# Substitutions in a minibinder against a dioxygenase ferredoxin subunit

Our target was the bifunctional 3-phenylpropionate/cinnamic acid dioxygenase ferredoxin subunit.

Target sequence: MTTANGFVRVCALSELEQDTPKRVEVGQTPISIVRTEGEVYAINDICSHANVSLSEGEVEGCQIECWLHGSSFDLRTGKPSGLPATQPVPVYPVKIEGDDVLVSVTQES

Starting minibinder: SIYKRIGQIMAERILREPGREMSEFMRMLRRMSRSGEISYEQLMRILKAVVREMWKAPREEKRKAKTSKAAAKRLKEEQAILAEYRAQAARLLQ

Folding the sequences together gives this model.
Amino acid sequence: MTTANGFVRVCALSELEQDTPKRVEVGQTPISIVRTEGEVYAINDICSHANVSLSEGEVEGCQIECWLHGSSFDLRTGKPSGLPATQPVPVYPVKIEGDDVLVSVTQES
Amino acid sequence: SIYKRIGQIMAERILREPGREMSEFMRMLRRMSRSGEISYEQLMRILKAVVREMWKAPREEKRKAKTSKAAAKRLKEEQAILAEYRAQAARLLQ
């Protein structure tokens, strides 16, 4: 369900398990939804260092780690926490409305 | 599952003898992939299964609690082995 500014419902909040990424798609954009430390984040699912799904990685704190290269990204900013990744991964705004998790993917991103 | 068993066996062997076991494993996987014995998807699954077993991971609470020098040294060694494994796996998948 699409709302203003392109917010789309991607899943129920109640189906998100702590520290367990959930892969969803908004249009053709794969997104990793992460519930951790009382917040919900949305980060592009494709690791910037390699074409590998971040949803198959490991979450610790507000970081998500790629399984293949060990690159970690801050879930708030998408910035890498260290090598080998040097490029950020896009992050997206999240809204929680009741049990609905909504994410916005802009065309300019 | 077969991938979980492979992961468990190979993670243990590599952590015990990292240089030799890792090299032999990667050489075997490369041969099997080039021969068509395993698909690229199967290769990815095998490599990931080993990482998941090696990810038995330091936790923040372990670091805060109490670490012996021996335990801290083992953790560093295992993290280094995993980093090298990942580097070799990435090269294999290129």
């Amino acid at each position: 369900m699409t709302t203003a500014n392109g917010f789309v419902r991607v899943c129920a909040l109640s189906e998100l398990e702590q520290d367990t990424p959930k892969r969803v798609e908004v249009g053709q954009t794969p997104i990793s939804i992460v519930r951790t430390e009382g917040e919900v984040y949305a980060i592009n699912d494709i690791c910037s260092h390699a074409n590998v799904s971040l949803s198959e990685g490991e979450v610790e704190g507000c970081q998500i780690e790629c399984w293949l290269h060990g690159s970690s990204f801050d879930l708030r900013t998408g910035k890498p926490s260290g090598l080998p990744a040097t490029q950020p991964v896009p992050v997206y705004p999240v809204k929680i409305e009741g049990d609905d998790v909504l994410v916005s993917v802009t065309q300019e991103s | 599952s077969i991938y979980k068993r492979i992961g468990q066996i190979m993670a243990e062997r590599i952590l015990r003898e990292p240089g030799r076991e890792m090299s032999e494993f990667m050489r075997m996987l490369r041969r099997m992939s080039r021969s068509g014995e395993i698909s690229y998807e199967q290769l990815m699954r095998i490599l990931k299964a080993v990482v998941r077993e090696m990810w038995k991971a330091p936790r923040e609470e372990k670091r805060k609690a109490k670490t012996s020098k021996a335990a801290a040294k083992r953790l560093k060694e295992e993290q280094a082995i995993l980093a090298e494994y990942r580097a070799q796996a990435a090269r294999l998948l290129q």

None of these binders was made or tested, and all structures and binding effects were computed.

## L47A

Taken on its own, L47A appeared to disfavor predicted binding strongly. In the starting design, L47 on the binder's third helix lay against the target's W67. With alanine, the variant had no reliable bound structure, probably because a methyl group covers so little of a tryptophan ring. The starting design stayed the parent, meaning the best design so far, on which the next variant was built.

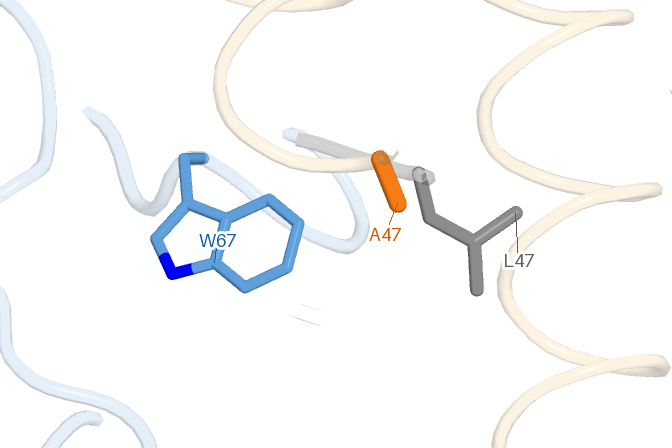
Binder substitution L47A beside target W67, with the old side chain gray, the new one orange and the target blue. These views use one predicted model apiece and draw its polar contacts as dashes; only those that persist from model to model count as bonds in the text.

## R52N

The computed binding outlook for R52N was strongly negative. The binder's R52 had donated a hydrogen bond to the backbone of target E56, and the variant could not be placed with confidence. Asparagine can donate hydrogen bonds too, but it is short and neutral, which may suit this acidic surface poorly. The parent was kept.

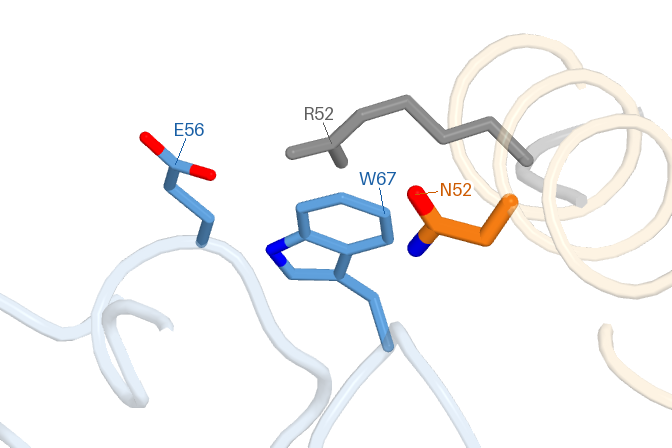
R52N, with target residues E56 and W67.

## R86L

With R86L, the binder was predicted to hold the target far less firmly. Consider what R86, on the fourth helix, had been doing: it formed a salt bridge with target E65, hydrogen-bonded to the backbone of W67, and rested against L68, H69 and G70. Leucine can make neither polar interaction, which may explain why no convincing complex emerged. The substitution was dropped.

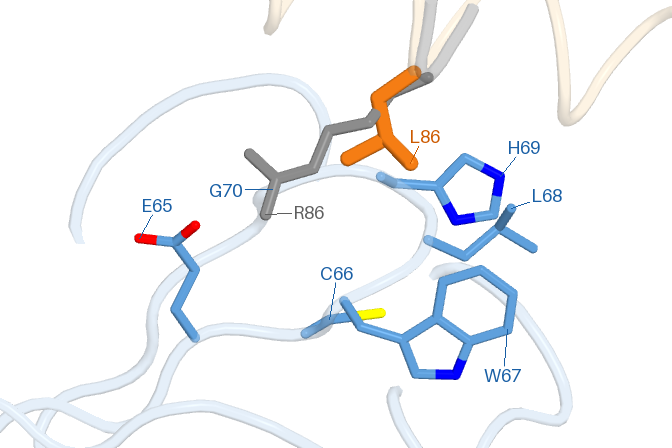
R86L laid onto the parent's pose, with target E65, C66, W67, L68, H69 and G70.

## L47K

Set against the parent, L47K underperformed badly in the prediction and was set aside. Where leucine had met target W67, lysine left the binder's placement uncertain. Lysine has plenty of length, so together with the alanine result this suggested that the position needed nonpolar bulk.

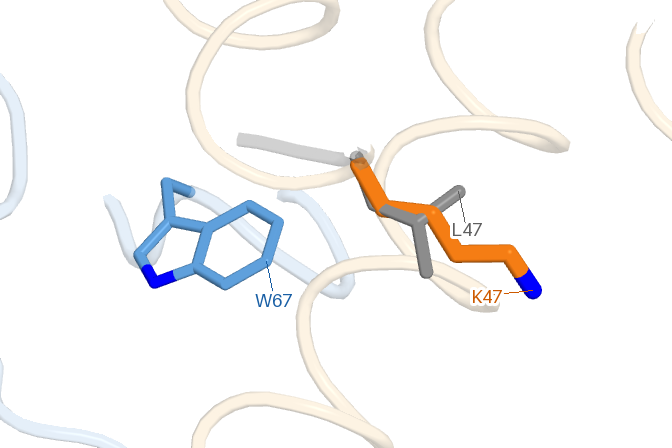
L47K laid onto the parent's pose, beside target W67.

## K48R, R86F and A89G

Taken together, K48R, R86F and A89G appeared to disfavor modelled binding heavily. In the parent, K48 paired with target E56 and touched W67, R86 bridged to E65, and A89 only grazed L68. The variant gave no dependable structure and was not kept. We might suspect the loss of R86, but three simultaneous substitutions could not settle that.

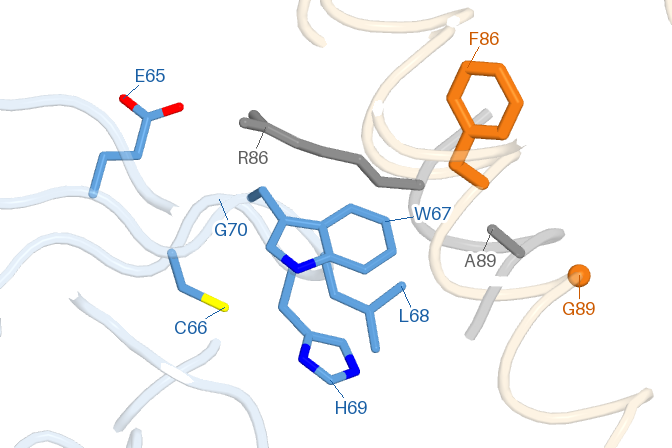
R86F and A89G laid onto the parent's pose, with target residues E65 through G70.

## L93V

For L93V, the predicted binding outlook was negative. L93, near the end of the binder's fourth helix, had leaned on L68 in a target loop, and with valine the bound arrangement became uncertain. Valine is also hydrophobic, but it is shorter and less comfortable in a helix, and either could have mattered. Leucine stayed.

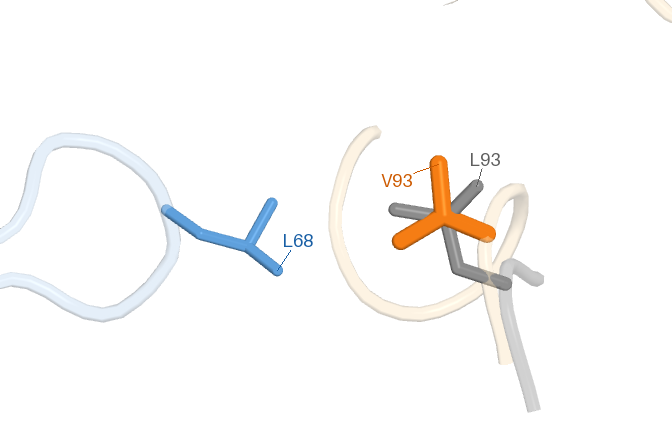
L93V beside target L68.

## K48R

With K48R alone, the binder was expected to hold the target more firmly. Arginine preserved lysine's salt bridge to target E56 and its contact with W67, and added packing against E56. Nearby, the binder's W55 gained packing against target E65. The broader side chain plausibly gave a closer fit, and this variant became the parent. Notice that this also pointed to R86F, A89G or both as the trouble in the triple variant.

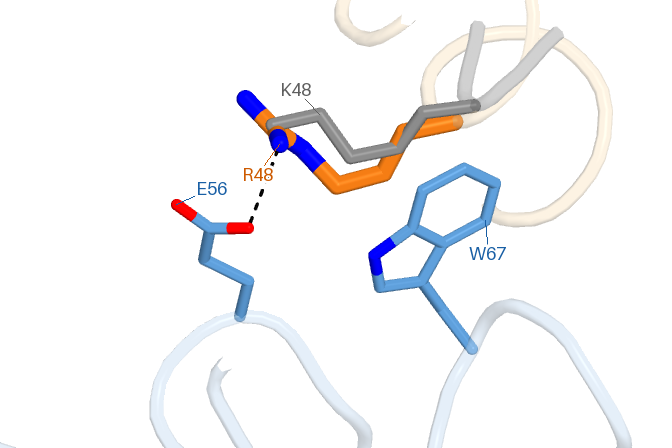
K48R, with target E56 and W67.

## W55F

In the computed comparison, W55F fell far short of the new parent. The binder's W55 had spread across target G57, E58, E65 and W67 while hydrogen-bonding to E65. Phenylalanine is smaller and has no side-chain donor, and it yielded no trustworthy complex. An aromatic ring alone was apparently not enough, so tryptophan stayed.

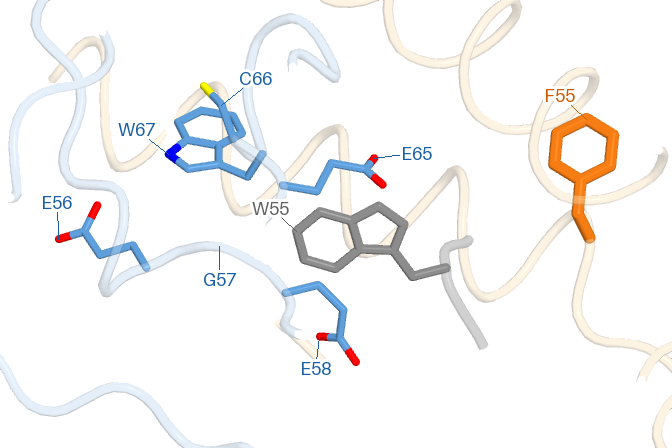
W55F laid onto the parent's pose, with target E56, G57, E58, E65, C66 and W67.

## W55R

By itself, W55R appeared roughly neutral for predicted binding. Arginine gave up the packing on target G57, E65 and W67, kept that on E58, and formed salt bridges with E58 and E65. Elsewhere, binder K62 lost its salt bridge to target E60, and binder R86 lost a hydrogen bond to the backbone of target C66. The new charge pairs seemed to offset those losses, and the parent was unchanged.

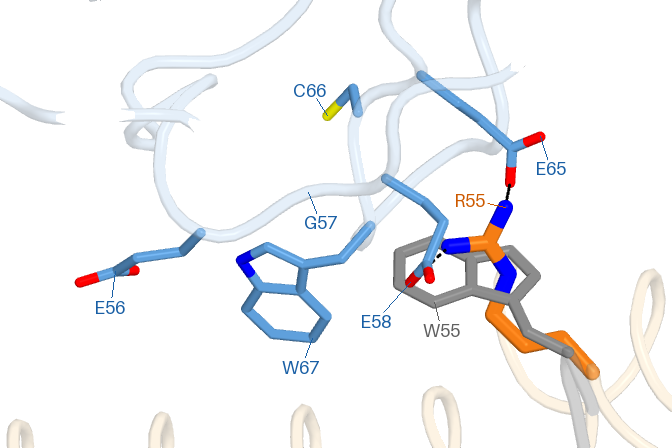
W55R among target residues including E58, E65 and W67.

## K62N

The modelled outlook for K62N was sharply negative. K62, on the binder's third helix, had paired with target E60, and with asparagine no binding position could be assigned reliably. Asparagine has neither lysine's charge nor its reach, so that salt bridge may have been a useful anchor. K62 was retained.

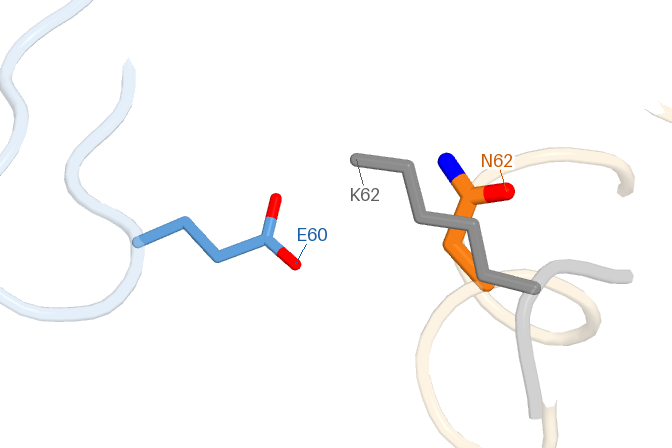
K62N laid onto the parent's pose, beside target E60.

## R86H

With R86H, the binder's predicted hold was much weaker. In this parent, R86 reached target E65 and the backbones of C66 and W67, while lying against L68 and G70. Histidine, shorter and mostly uncharged, presumably could not span those partners. No well-defined complex resulted, and the parent stood.

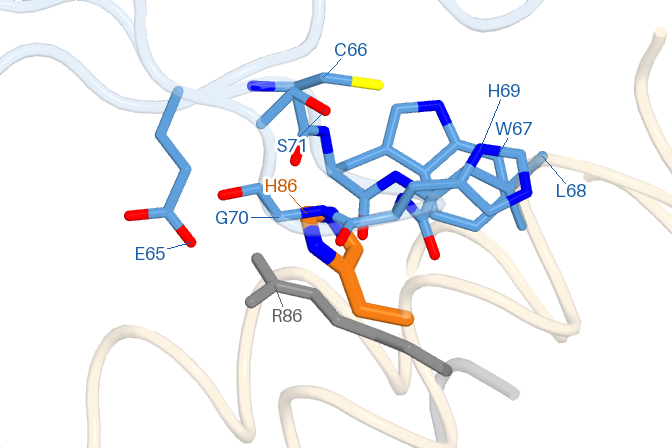
R86H laid onto the parent's pose, with target residues E65 through S71.

## M44K, R52K and P58I

As a set, M44K, R52K and P58I outperformed the parent in the prediction. Yet K44 only brushed target W67, where M44 had packed, and K52 made no steady contact in place of R52's hydrogen bond to target E56. Neither proline nor isoleucine at binder position 58 engaged the target consistently. Meanwhile, binder R48 exchanged its salt bridge with E56 for a hydrogen bond to that residue's backbone.

These contacts did not explain the gain. Removing a proline may have steadied the third helix, but no variant isolated any of the three substitutions. All went forward into the new parent.

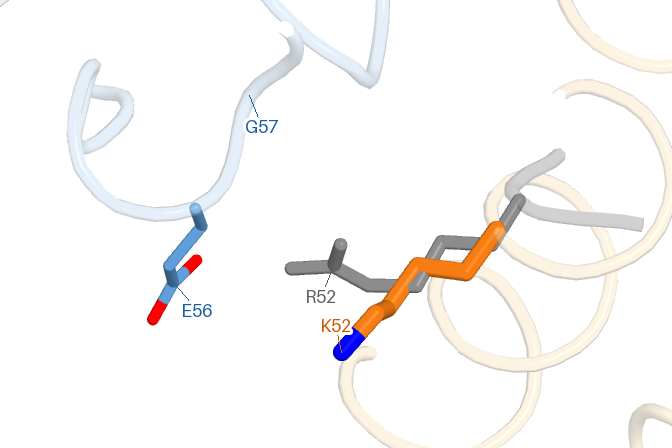
R52K, with target E56 and G57.

## W55Y

On its own, W55Y appeared to disfavor computed binding. Tyrosine touched target E58 and E65 and hydrogen-bonded to E65, but lost tryptophan's contacts with G57 and W67. Binder R86 also let go of the target's C66 backbone. A hydrogen bond apparently could not make up for a smaller ring, and the variant was discarded.

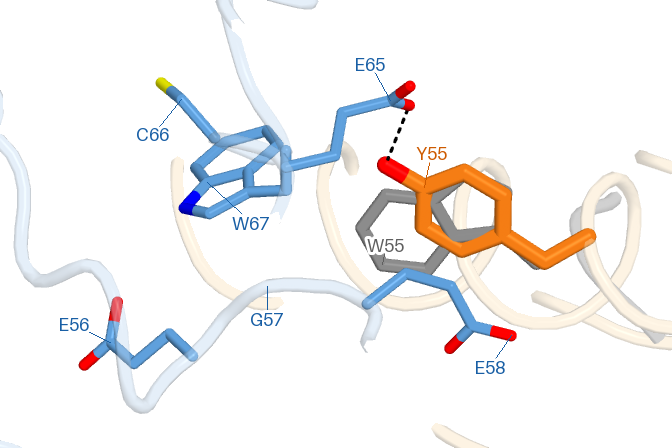
W55Y, with target residues including G57, E58, E65 and W67.

## R86F

The predicted outlook for R86F, this time alone, was strongly negative. Phenylalanine had no means of reproducing the salt bridge to target E65 or the hydrogen bonds to the C66 and W67 backbones, and no credible bound structure was found. As with leucine and histidine, the likely problem was losing arginine's long, charged side chain. R86 stayed.

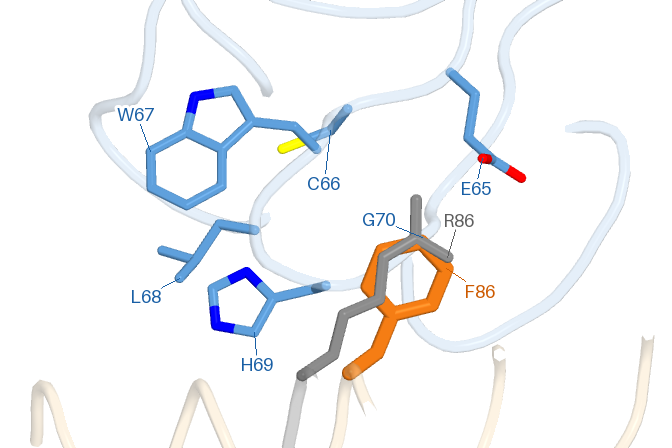
R86F, with target residues E65 through G70.

## W55M

With W55M, the modelled binder held the target less firmly. Methionine kept the contact with target E58 but none with G57, E65 or W67. It offered neither tryptophan's broad face nor the charge that had seemed to compensate in W55R, and it was not carried forward.

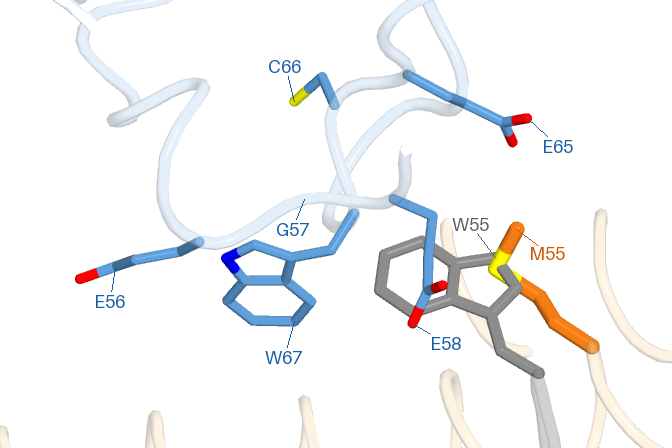
W55M, with target E56, G57, E58, E65, C66 and W67.

## L47P

Compared with the parent, L47P was predicted to underperform. Proline still touched target W67, as leucine had, and binder K44 gained packing there, but binder R48 lost its hydrogen bond to the target's E56 backbone. Proline is nonpolar but lacks the backbone hydrogen that a helix relies on, so local distortion was a plausible cause. Leucine was kept.

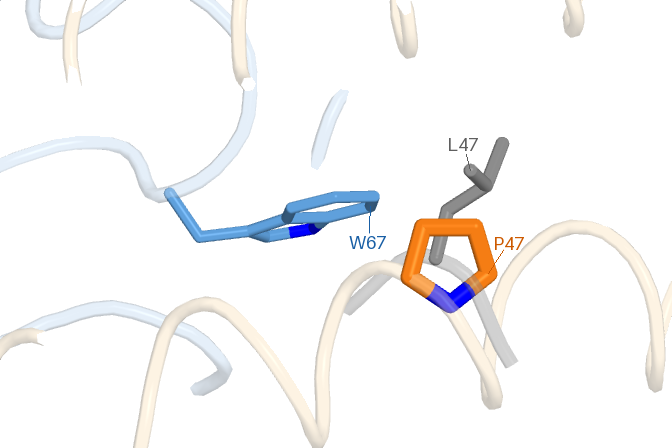
L47P beside target W67.

## R48M

Taken alone, R48M appeared to favor predicted binding. Methionine maintained the packing against target E56 and W67, though it gave up the hydrogen bond to the E56 backbone, and binder R86 lost its bond to target C66. Now look along the binder's helix: K52 gained packing and a salt bridge with target E56, and R59 settled against target E58. One reading was that methionine suited the tryptophan while leaving the glutamate free for K52. This substitution was kept.

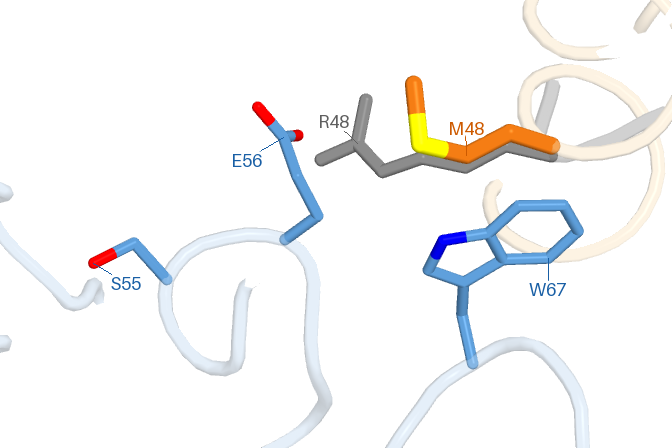
R48M, with target S55, E56 and W67.

## M44K, K48M, R52K and P58I together

That last variant was the best overall, and was predicted to bind far better than the start, with a confidently modelled interface. It carried M44K, R52K, P58I and, by way of arginine, K48M.

Final sequence: SIYKRIGQIMAERILREPGREMSEFMRMLRRMSRSGEISYEQLKRILMAVVKEMWKAIREEKRKAKTSKAAAKRLKEEQAILAEYRAQAARLLQ

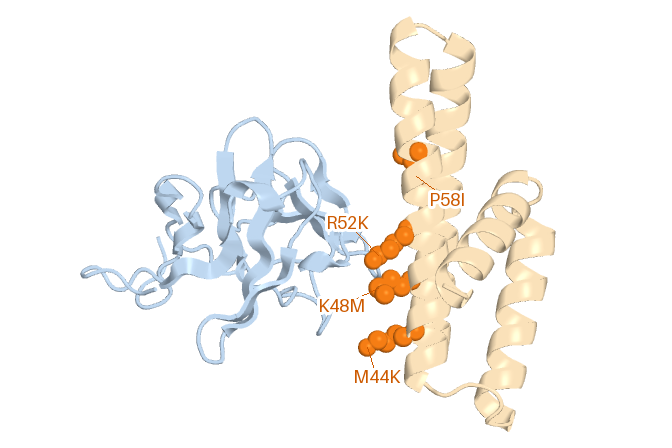
The whole final complex, with the target pale blue, the binder pale orange and side chains that differ from the start as orange spheres.

So what did this target want from a binder? First, the predictions favored nonpolar cover for its W67, supplied by binder L47, M48, V51 and W55, with K44 alongside. Leucine did best at position 47, and also at 93, against target L68. At 55, tryptophan's broad ring was preferred, and only arginine, with its salt bridges, matched it.

Second, they favored long, positive side chains facing the target's glutamates: binder K52 with E56, R59 with E58, K62 with E60 and R86 with E65. R86 also hydrogen-bonded to the target's backbone, and every replacement tried there fared far worse. Charge was not needed everywhere, since methionine beat arginine at 48 in a binder that had K52 to meet E56.

Finally, the predictions argued against asparagine at binder positions 52 and 62, smaller neutral side chains at 55, valine at 93, and alanine, lysine or proline at 47.